Nanobody mutations at a helix of the Cas2 endoribonuclease

The surface covered by this nanobody is an acidic, partly hydrophobic helix and the loop that follows it. It belongs to the CRISPR-associated endoribonuclease Cas2 from an unclassified Cenarchaeum. All structures here are computed, and mutants are called superior or inferior from predicted interface scores, with no affinity measured.

Target sequence: MRNRYIVCYDVADPKRLHKTYKKMNGYGDPVQYSVFQCELSDMELLYMQDDLNGILNLQEDRVLIVNTGPSGNDISKHISTIGAPLKSRGDSAIII

Starting nanobody: EVQLVESGGGLVQAGGSLRLSCVASGISVRLRILAWYRQPPGNERDWVATISLSQIKYADSVKGRFTVSRDNAKNTLYLQMNSLEPEDTATYYCWDQRLNIWGQGTLVTVSS

This is the structural model for those sequences.
């Protein structure tokens, strides 16, 4: 069973920020700067969290992980946007 | 139901040691990312240490003095606190990252 997650990070150091971005591309697709959408099994989520704990400074950095339910669920009615439409990787990426 | 229950807090003189326990029920401490936080009196909750699959990390203020471990047989997370300082006075909480669940806390008071 796979769930869809929205992952938002706030990383203070530029080197750690770059590492975080690279790591997150292995788990999901960017939605906007420092925000990813990931479809993960329980084990993939655990591996992602373990990787992030290794990269981050846990006193300075923050990551928010929102479980939006099973990957097949349509959550569009719970999402509103302003400006450019929300897109997955492989479409238009959010330019930062 | 999932519960985390901390124990082992108490009054200790500066330079002393304590070992805190966090007993889990409803989950296994194996294959989980678990952490210790502390809340000094009148202050916000501060991160102390995290034990993950591949590593253990500590806040700068406790490095070399505190050690986190887990005992899978007892389903327990430990915090060994050595060389305690008055600034370590706080209520200590364990936390499960996956479920965002906290224990009730255990009070540690370090007197000078």
């Amino acid at each position: 069973m796979r769930n869809r997650y929205i992952v938002c990070y706030d990383v203070a150091d530029p080197k750690r920020l770059h590492k975080t971005y690279k790591k997150m591309n292995g788990y999901g697709d960017p939605v906007q700067y420092s925000v990813f959408q990931c479809e993960l099994s329980d084990m993939e989520l655990l591996y992602m969290q373990d990787d992030l704990n290794g990269i981050l400074n846990l006193q300075e950095d923050r990551v928010l992980i929102v479980n939006t339910g099973p990957s097949g669920n349509d959550i569009s009615k719970h999402i509103s946007t302003i400006g450019a439409p929300l897109k997955s990787r492989g479409d238009s990426a959010i330019i930062i | 139901e999932v519960q985390l229950v901390e124990s082992g807090g108490g009054l200790v003189q500066a330079g002393g040691s304590l070992r805190l326990s966090c007993v889990a029920s409803g989950i296994s401490v194996r294959l989980r990312i678990l952490a210790w936080y502390r809340q000094p009196p009148g202050n916000e909750r501060d991160w102390v240490a995290t034990i993950s699959l591949s590593q253990i990390k500590y806040a700068d203020s406790v490095k070399g003095r505190f050690t986190v471990s887990r005992d899978n047989a007892k389903n327990t997370l430990y915090l060994q606190m050595n060389s305690l300082e008055p600034e370590d006075t706080a209520t200590y909480y364990c936390w499960d990252q996956r479920l965002n669940i906290w224990g009730q806390g255990t009070l540690v008071t370090v007197s000078s």

Numbering runs sequentially along each chain and follows no antibody scheme. At the start, the nanobody's CDR2 lies against the target's helix around Asp50, with CDR1 near Leu46, CDR3 at Asp42 and framework residues at the loop's Leu58 and Gln59. Mutations are always in the nanobody. Each mutant is compared with the parent sequence, the leading design at that point, and replaces it only if superior.

The first mutant is Ile33Thr + Ser52Thr. Ile33 in CDR1 rests against the target's Leu46, Gln49 and Asp50, and Ser52 in CDR2 hydrogen-bonds to Asp50. The pair is far inferior by the score and yields no reliable model of the complex. Lost hydrophobic surface at 33 or an added methyl at 52 could be responsible.

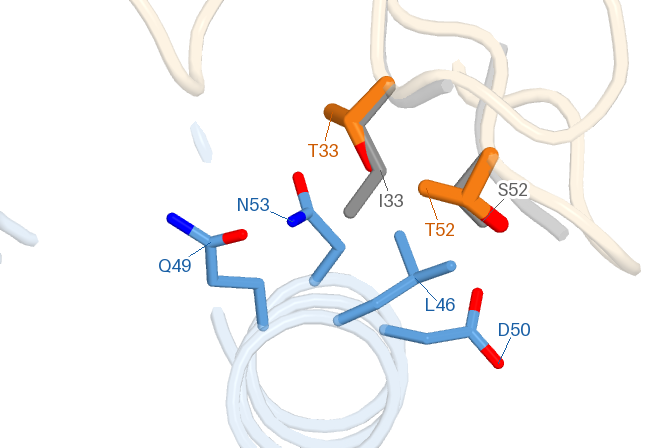
Ile33Thr + Ser52Thr overlaid on the parent's pose, with old side chains gray, new ones orange and the target's Leu46, Gln49, Asp50 and Asn53 blue. The close-ups each come from a single predicted structure, whose polar contacts are dashed; the discussion ignores those that don't recur across predictions.

Gln55Asn shortens a CDR2 side chain that hydrogen-bonds to the backbone of the target's Asp50. This mutant is superior by the score and becomes the parent sequence. Asn55 keeps that bond, adds one to the Asp50 side chain and touches the target's Gly54. The shorter amide seems better placed to reach both parts of the aspartate.

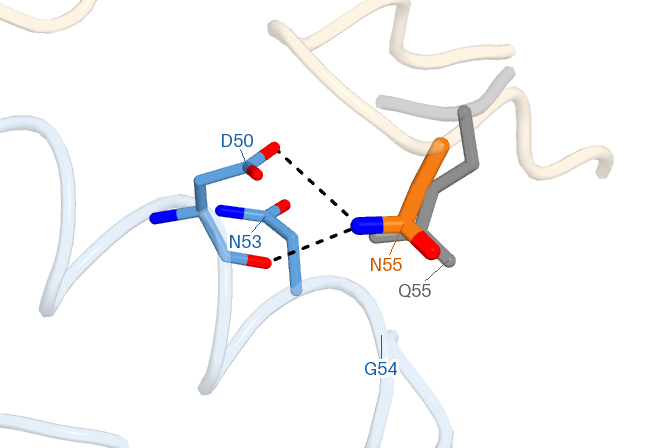
Gln55Asn with the target's Asp50, Asn53 and Gly54.

Arg30Ser + Ile33Asn alters CDR1, where Arg30 has no consistent contact and Ile33 now lies against the target's Leu46 and Gln49. The score ranks it superior, and both mutations are carried forward. Asn33 hydrogen-bonds to the Leu46 backbone and touches Asp50. The nanobody's Ser52 gains contact with the target's Asn53, while its Gln97 meets Gln49 and hydrogen-bonds to that same asparagine. Ser30 makes no steady contact, so Asn33 is the likelier contributor, though it is not isolated.

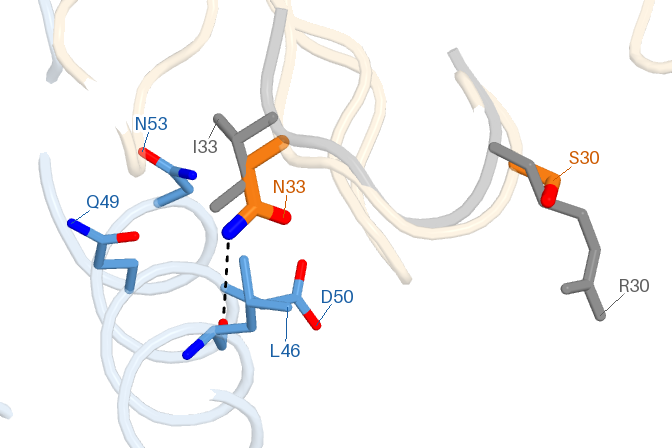
Arg30Ser + Ile33Asn with the target's Leu46, Gln49, Asp50 and Asn53.

In Ser52Ala + Arg98Glu, the serine being replaced bonds to the target's Asp50 and touches Asn53. The arginine, in CDR3, forms a salt bridge with the target's Asp42 and covers Leu45 and Leu46. The result is far inferior, with no dependable placement of the nanobody. Removing the hydroxyl and facing Asp42 with another acid are both plausible causes.

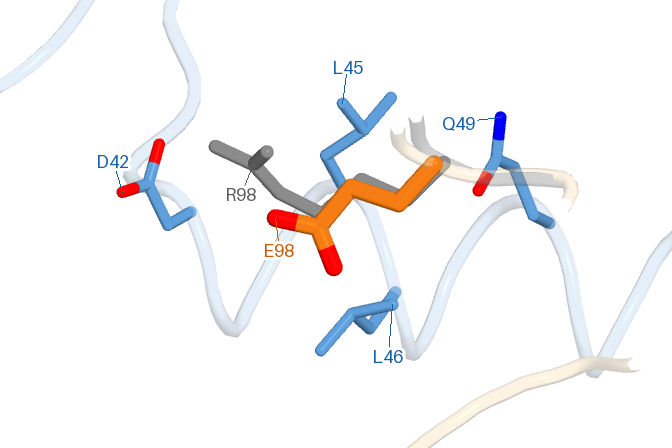
Arg98Glu overlaid on the parent's pose, with the target's Asp42, Leu45, Leu46 and Gln49.

Thr50Ser + Ser54Asp changes two CDR2 residues. Thr50 only grazes the target's Asn53 and Leu58, whereas Ser54 bonds to the target's Asp50 through both backbone and hydroxyl. By the score this mutant is far inferior, and its docking is uncertain. Repulsion between the new aspartate and Asp50 is the main suspect.

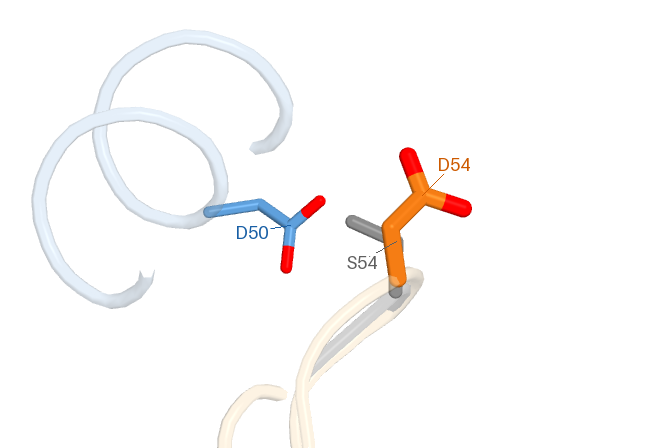
Ser54Asp with the target's Asp50.

Asn33Tyr + Asn55Lys replaces the amides that bond to the target's Leu46 backbone and to Asp50, respectively. The score is essentially unchanged, so the parent sequence stays. Tyr33 lies against the target's Gln49 and hydrogen-bonds to Asn53, and Lys55 forms a salt bridge with Asp50. The nanobody's Lys57 loses its hold on the target's Gly54. Gains and losses appear to balance.

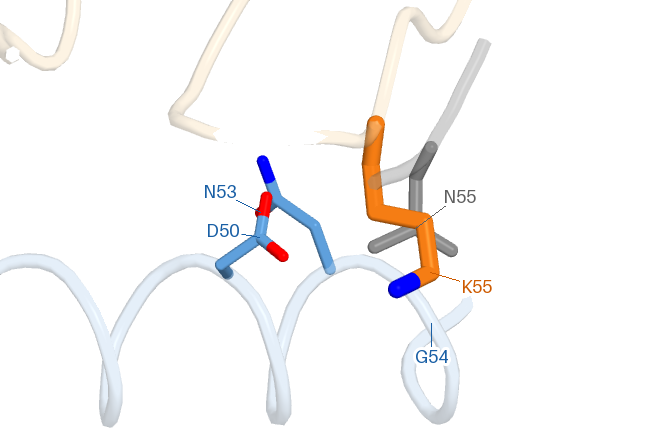
Asn55Lys with the target's Asp50, Asn53 and Gly54.

Lys57Tyr concerns a CDR2 lysine that bonds to the backbone of the target's Asn53, Gly54 and Leu56 and lies alongside Leu58. It proves inferior by the score. Tyr57 touches the target's Asn53, Gly54 and Leu58 without those bonds, and the nanobody's Asn33 and Asn55 also lose their bonds to the target's backbone. An ammonium group probably suits the exposed carbonyls at the end of a helix better than a ring does.

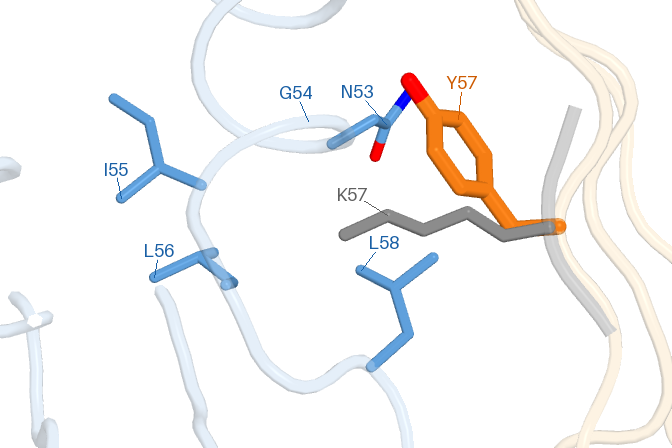
Lys57Tyr with the target's Asn53, Gly54, Ile55, Leu56 and Leu58.

Asn33Asp changes the residue that bonds to the target's Leu46 backbone and touches Asp50. This mutant is far inferior, and the prediction settles on no trustworthy complex. Since shape hardly changes, chemistry is the likely reason: aspartate cannot donate the hydrogen bond and brings negative charge next to Asp50.

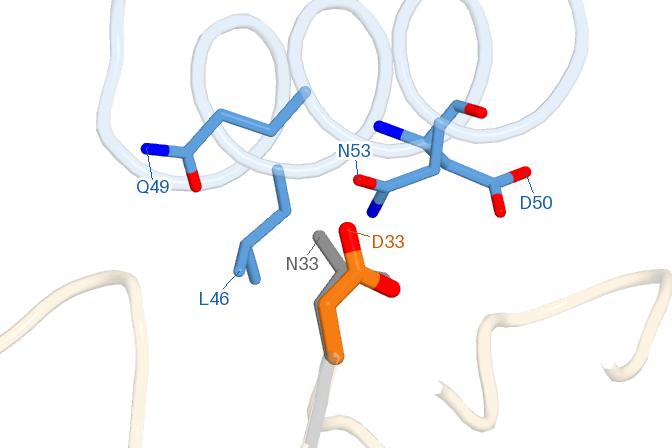
Asn33Asp overlaid on the parent's pose, with the target's Leu46, Gln49, Asp50 and Asn53.

Next comes Leu31Val + Arg98His. Leu31 in CDR1 just brushes the target's Leu46, while Arg98 pairs with Asp42 and covers Leu45 and Leu46. The mutant is far superior by the score and takes over as the parent sequence. Val31 remains peripheral, and His98 touches the same residues as the arginine without the salt bridge. That bridge is evidently dispensable in the model, but the contacts do not explain the gain or assign it to either mutation.

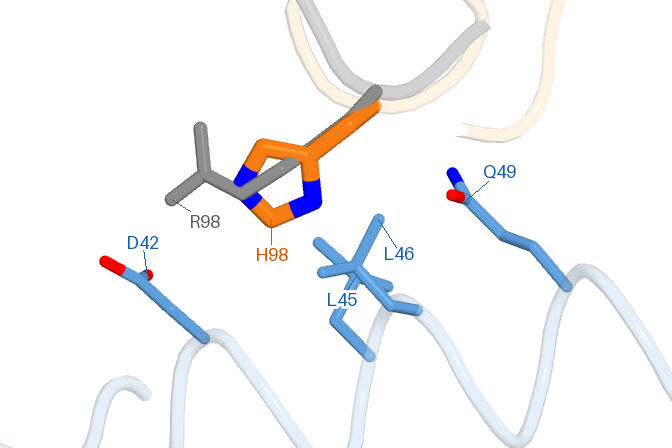
Arg98His with the target's Asp42, Leu45, Leu46 and Gln49.

Leu53Gln + Ser54Gly alters neighboring CDR2 residues whose backbones both bond to the target's Asp50. Leu53 also nestles against the target's Leu46, Tyr47 and Asp50, and Ser54 offers Asp50 its hydroxyl. The score puts the mutant far below the parent. The backbone bonds survive, but the side-chain contacts vanish, suggesting that backbone bonding alone is insufficient here.

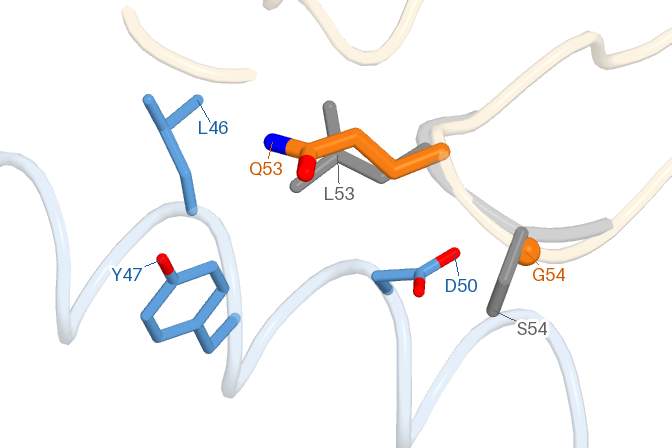
Leu53Gln + Ser54Gly with the target's Leu46, Tyr47 and Asp50.

Ser52Gly + Gln97Leu removes two polar side chains. Ser52 bonds to the target's Asp50 and touches Asn53, while Gln97 in CDR3 bonds to Gln49 through its backbone and to Asn53 through its amide. This combination is far inferior by the score. Gly52 and Leu97 only skim the target's Asp50 and Gln49, respectively. Neither can supply a side-chain hydrogen bond, which probably matters on this polar stretch.

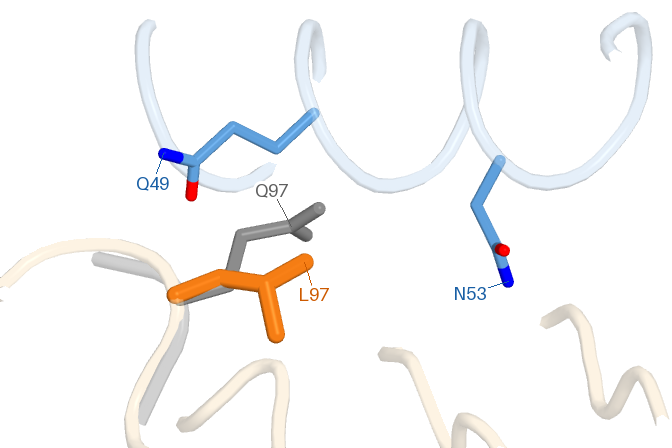
Gln97Leu with the target's Gln49 and Asn53.

With Leu53Tyr + Ser54Asp, a ring replaces the leucine lying against the target's Leu46 and Tyr47, and an acid replaces the serine bonded to Asp50. The outcome is far inferior. Tyr53 keeps contact with the target's Tyr47 and Asp50 but misses Leu46, and Asp54 sits close to the like-charged Asp50. Both lost packing and repulsion may contribute.

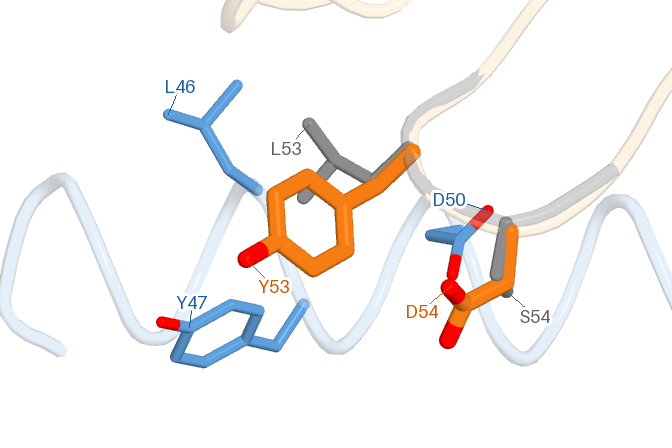
Leu53Tyr + Ser54Asp with the target's Leu46, Tyr47 and Asp50.

Ser52His enlarges the serine that bonds to the target's Asp50 and sits against Asn53. On its own it makes the design far inferior by the score, with no credible binding arrangement. Histidine can form hydrogen bonds, so the likely problem is lack of room for its ring.

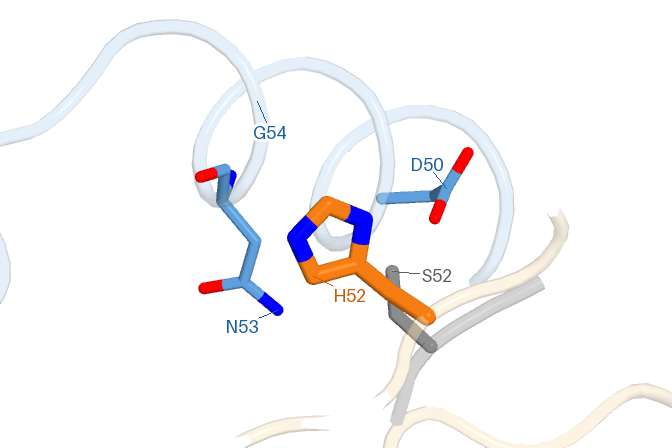
Ser52His with the target's Asp50, Asn53 and Gly54.

Leu53Ile + Ser54Tyr again changes the leucine beside the target's Leu46 and Tyr47 and the serine bonded to Asp50. It scores about level with the parent sequence, which is retained. Ile53 preserves the leucine's contacts. Tyr54 keeps the backbone bond and lies against the target's Tyr47 and Asp50, which may compensate for the missing serine hydroxyl.

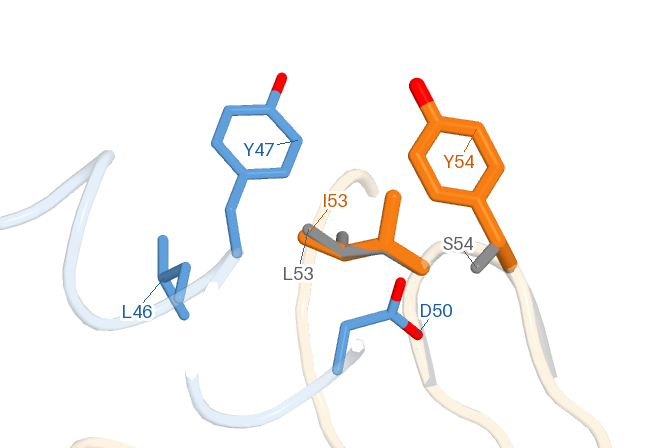
Leu53Ile + Ser54Tyr with the target's Leu46, Tyr47 and Asp50.

Asn33Ile + Asn55Gln restores the starting residues in place of the asparagines that bond to the target's Leu46 backbone and Asp50. By the score it is far inferior. Ile33 touches the target's Leu46, Gln49 and Asp50 without hydrogen bonding, Gln55 scarcely reaches Gly54, and the nanobody's Gln97 loses its grip on Gln49. The asparagines thus appear to support a wider polar network.

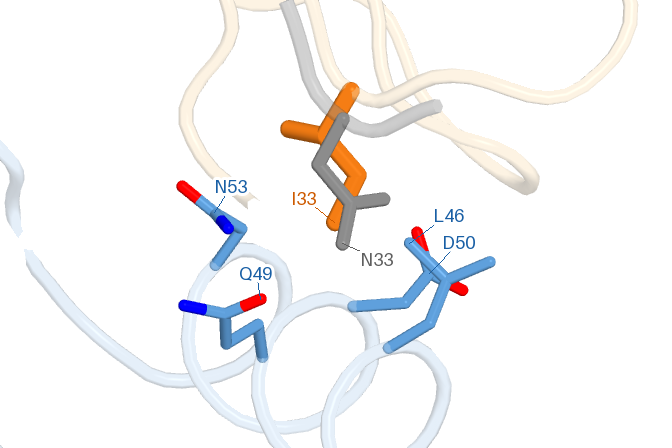
Asn33Ile with the target's Leu46, Gln49, Asp50 and Asn53.

In Ser52Thr + Leu53Tyr, the outgoing serine bonds to the target's Asp50, and the outgoing leucine meets Leu46, Tyr47 and Asp50. The mutant ranks as inferior. Thr52 keeps the hydrogen bond, but Tyr53 has only a glancing contact with Asp50. Lost hydrophobic packing is the more visible explanation, although a cost from threonine cannot be excluded.

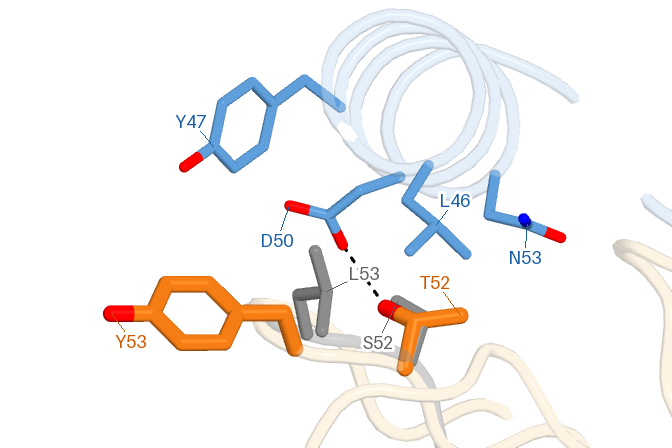
Ser52Thr + Leu53Tyr with the target's Leu46, Tyr47, Asp50 and Asn53.

Thr50Leu enlarges a residue in marginal contact with the target's Asn53 and Leu58. The score shows no real difference, and the mutation is not kept. Leu50 sits more firmly against both, while the nanobody's Asn33 loses contact with the target's Asp50 and its Ser52 with Asn53. These shifts may cancel.

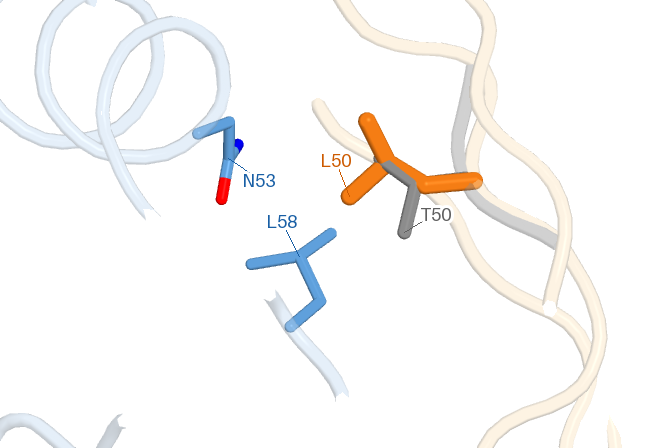
Thr50Leu with the target's Asn53 and Leu58.

Ser52Arg + Ser54Asn replaces both serines that hydrogen-bond to the target's Asp50. It is far inferior by the score, and the nanobody cannot be placed with confidence. Arginine complements the charge but is probably too large for position 52, as histidine seems to be. The effect of Asn54 cannot be separated.

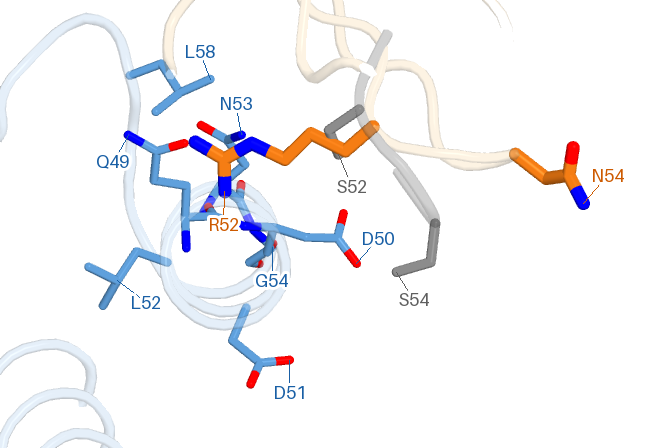
Ser52Arg + Ser54Asn overlaid on the parent's pose, with the target's Gln49 to Gly54 and Leu58.

Leu53Val + Ser54Lys shortens the side chain that meets the target's Leu46 and Tyr47 and puts a positive charge in place of the serine bonded to Asp50. The score finds it inferior. Lys54 keeps the backbone bond and forms a salt bridge with the target's Asp51, but Val53 only brushes Asp50. The new ion pair apparently fails to repay the lost contacts.

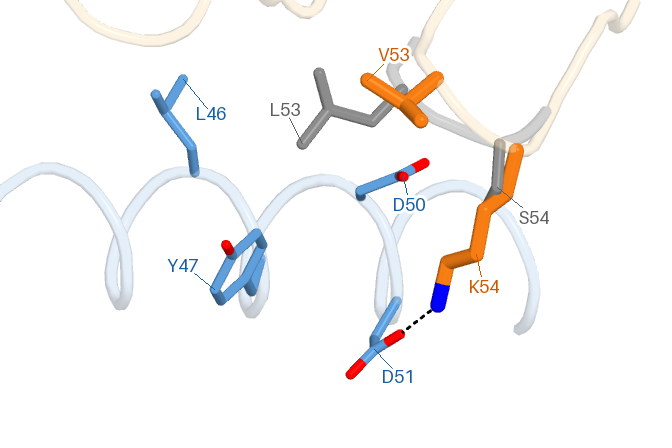
Leu53Val + Ser54Lys with the target's Leu46, Tyr47, Asp50 and Asp51.

The best design overall carries Arg30Ser + Leu31Val + Ile33Asn + Gln55Asn + Arg98His. It is far superior to the start by the score, and its interface is predicted with confidence.

Final nanobody: EVQLVESGGGLVQAGGSLRLSCVASGISVSVRNLAWYRQPPGNERDWVATISLSNIKYADSVKGRFTVSRDNAKNTLYLQMNSLEPEDTATYYCWDQHLNIWGQGTLVTVSS

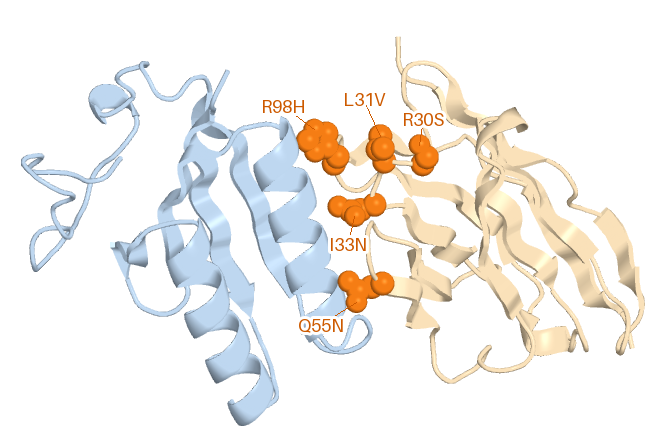
The final complex, with the target pale blue, the nanobody pale orange and side chains that differ from the start as orange spheres.

The predictions favor a binder that surrounds the target's Asp50 with hydrogen-bond donors: a small serine at nanobody position 52, the backbone of 53 and 54, and asparagine at 55. Serine at 54 adds a further bond, though tyrosine is tolerated there alongside Ile53. Position 53 does best with leucine or isoleucine, which reach both Leu46 and Tyr47 of the target. Asparagine is favored at 33, with Tyr33 + Lys55 a comparable alternative pair.

Around this center, the models favor the nanobody's Lys57 at the end of the helix, Gln97 against the target's Gln49 and Asn53, and His98, tested together with Val31, over the target's Asp42, Leu45 and Leu46. The nanobody's Trp47 and Asp60 hold the target's loop but are never varied. The predictions argue against an acid at 33, bulk at 52 and an aromatic ring at 57. With less certainty, because the mutations come in pairs, they also disfavor acids at 54 or 98, removing the hydroxyl at 52, and giving up the packing at 53.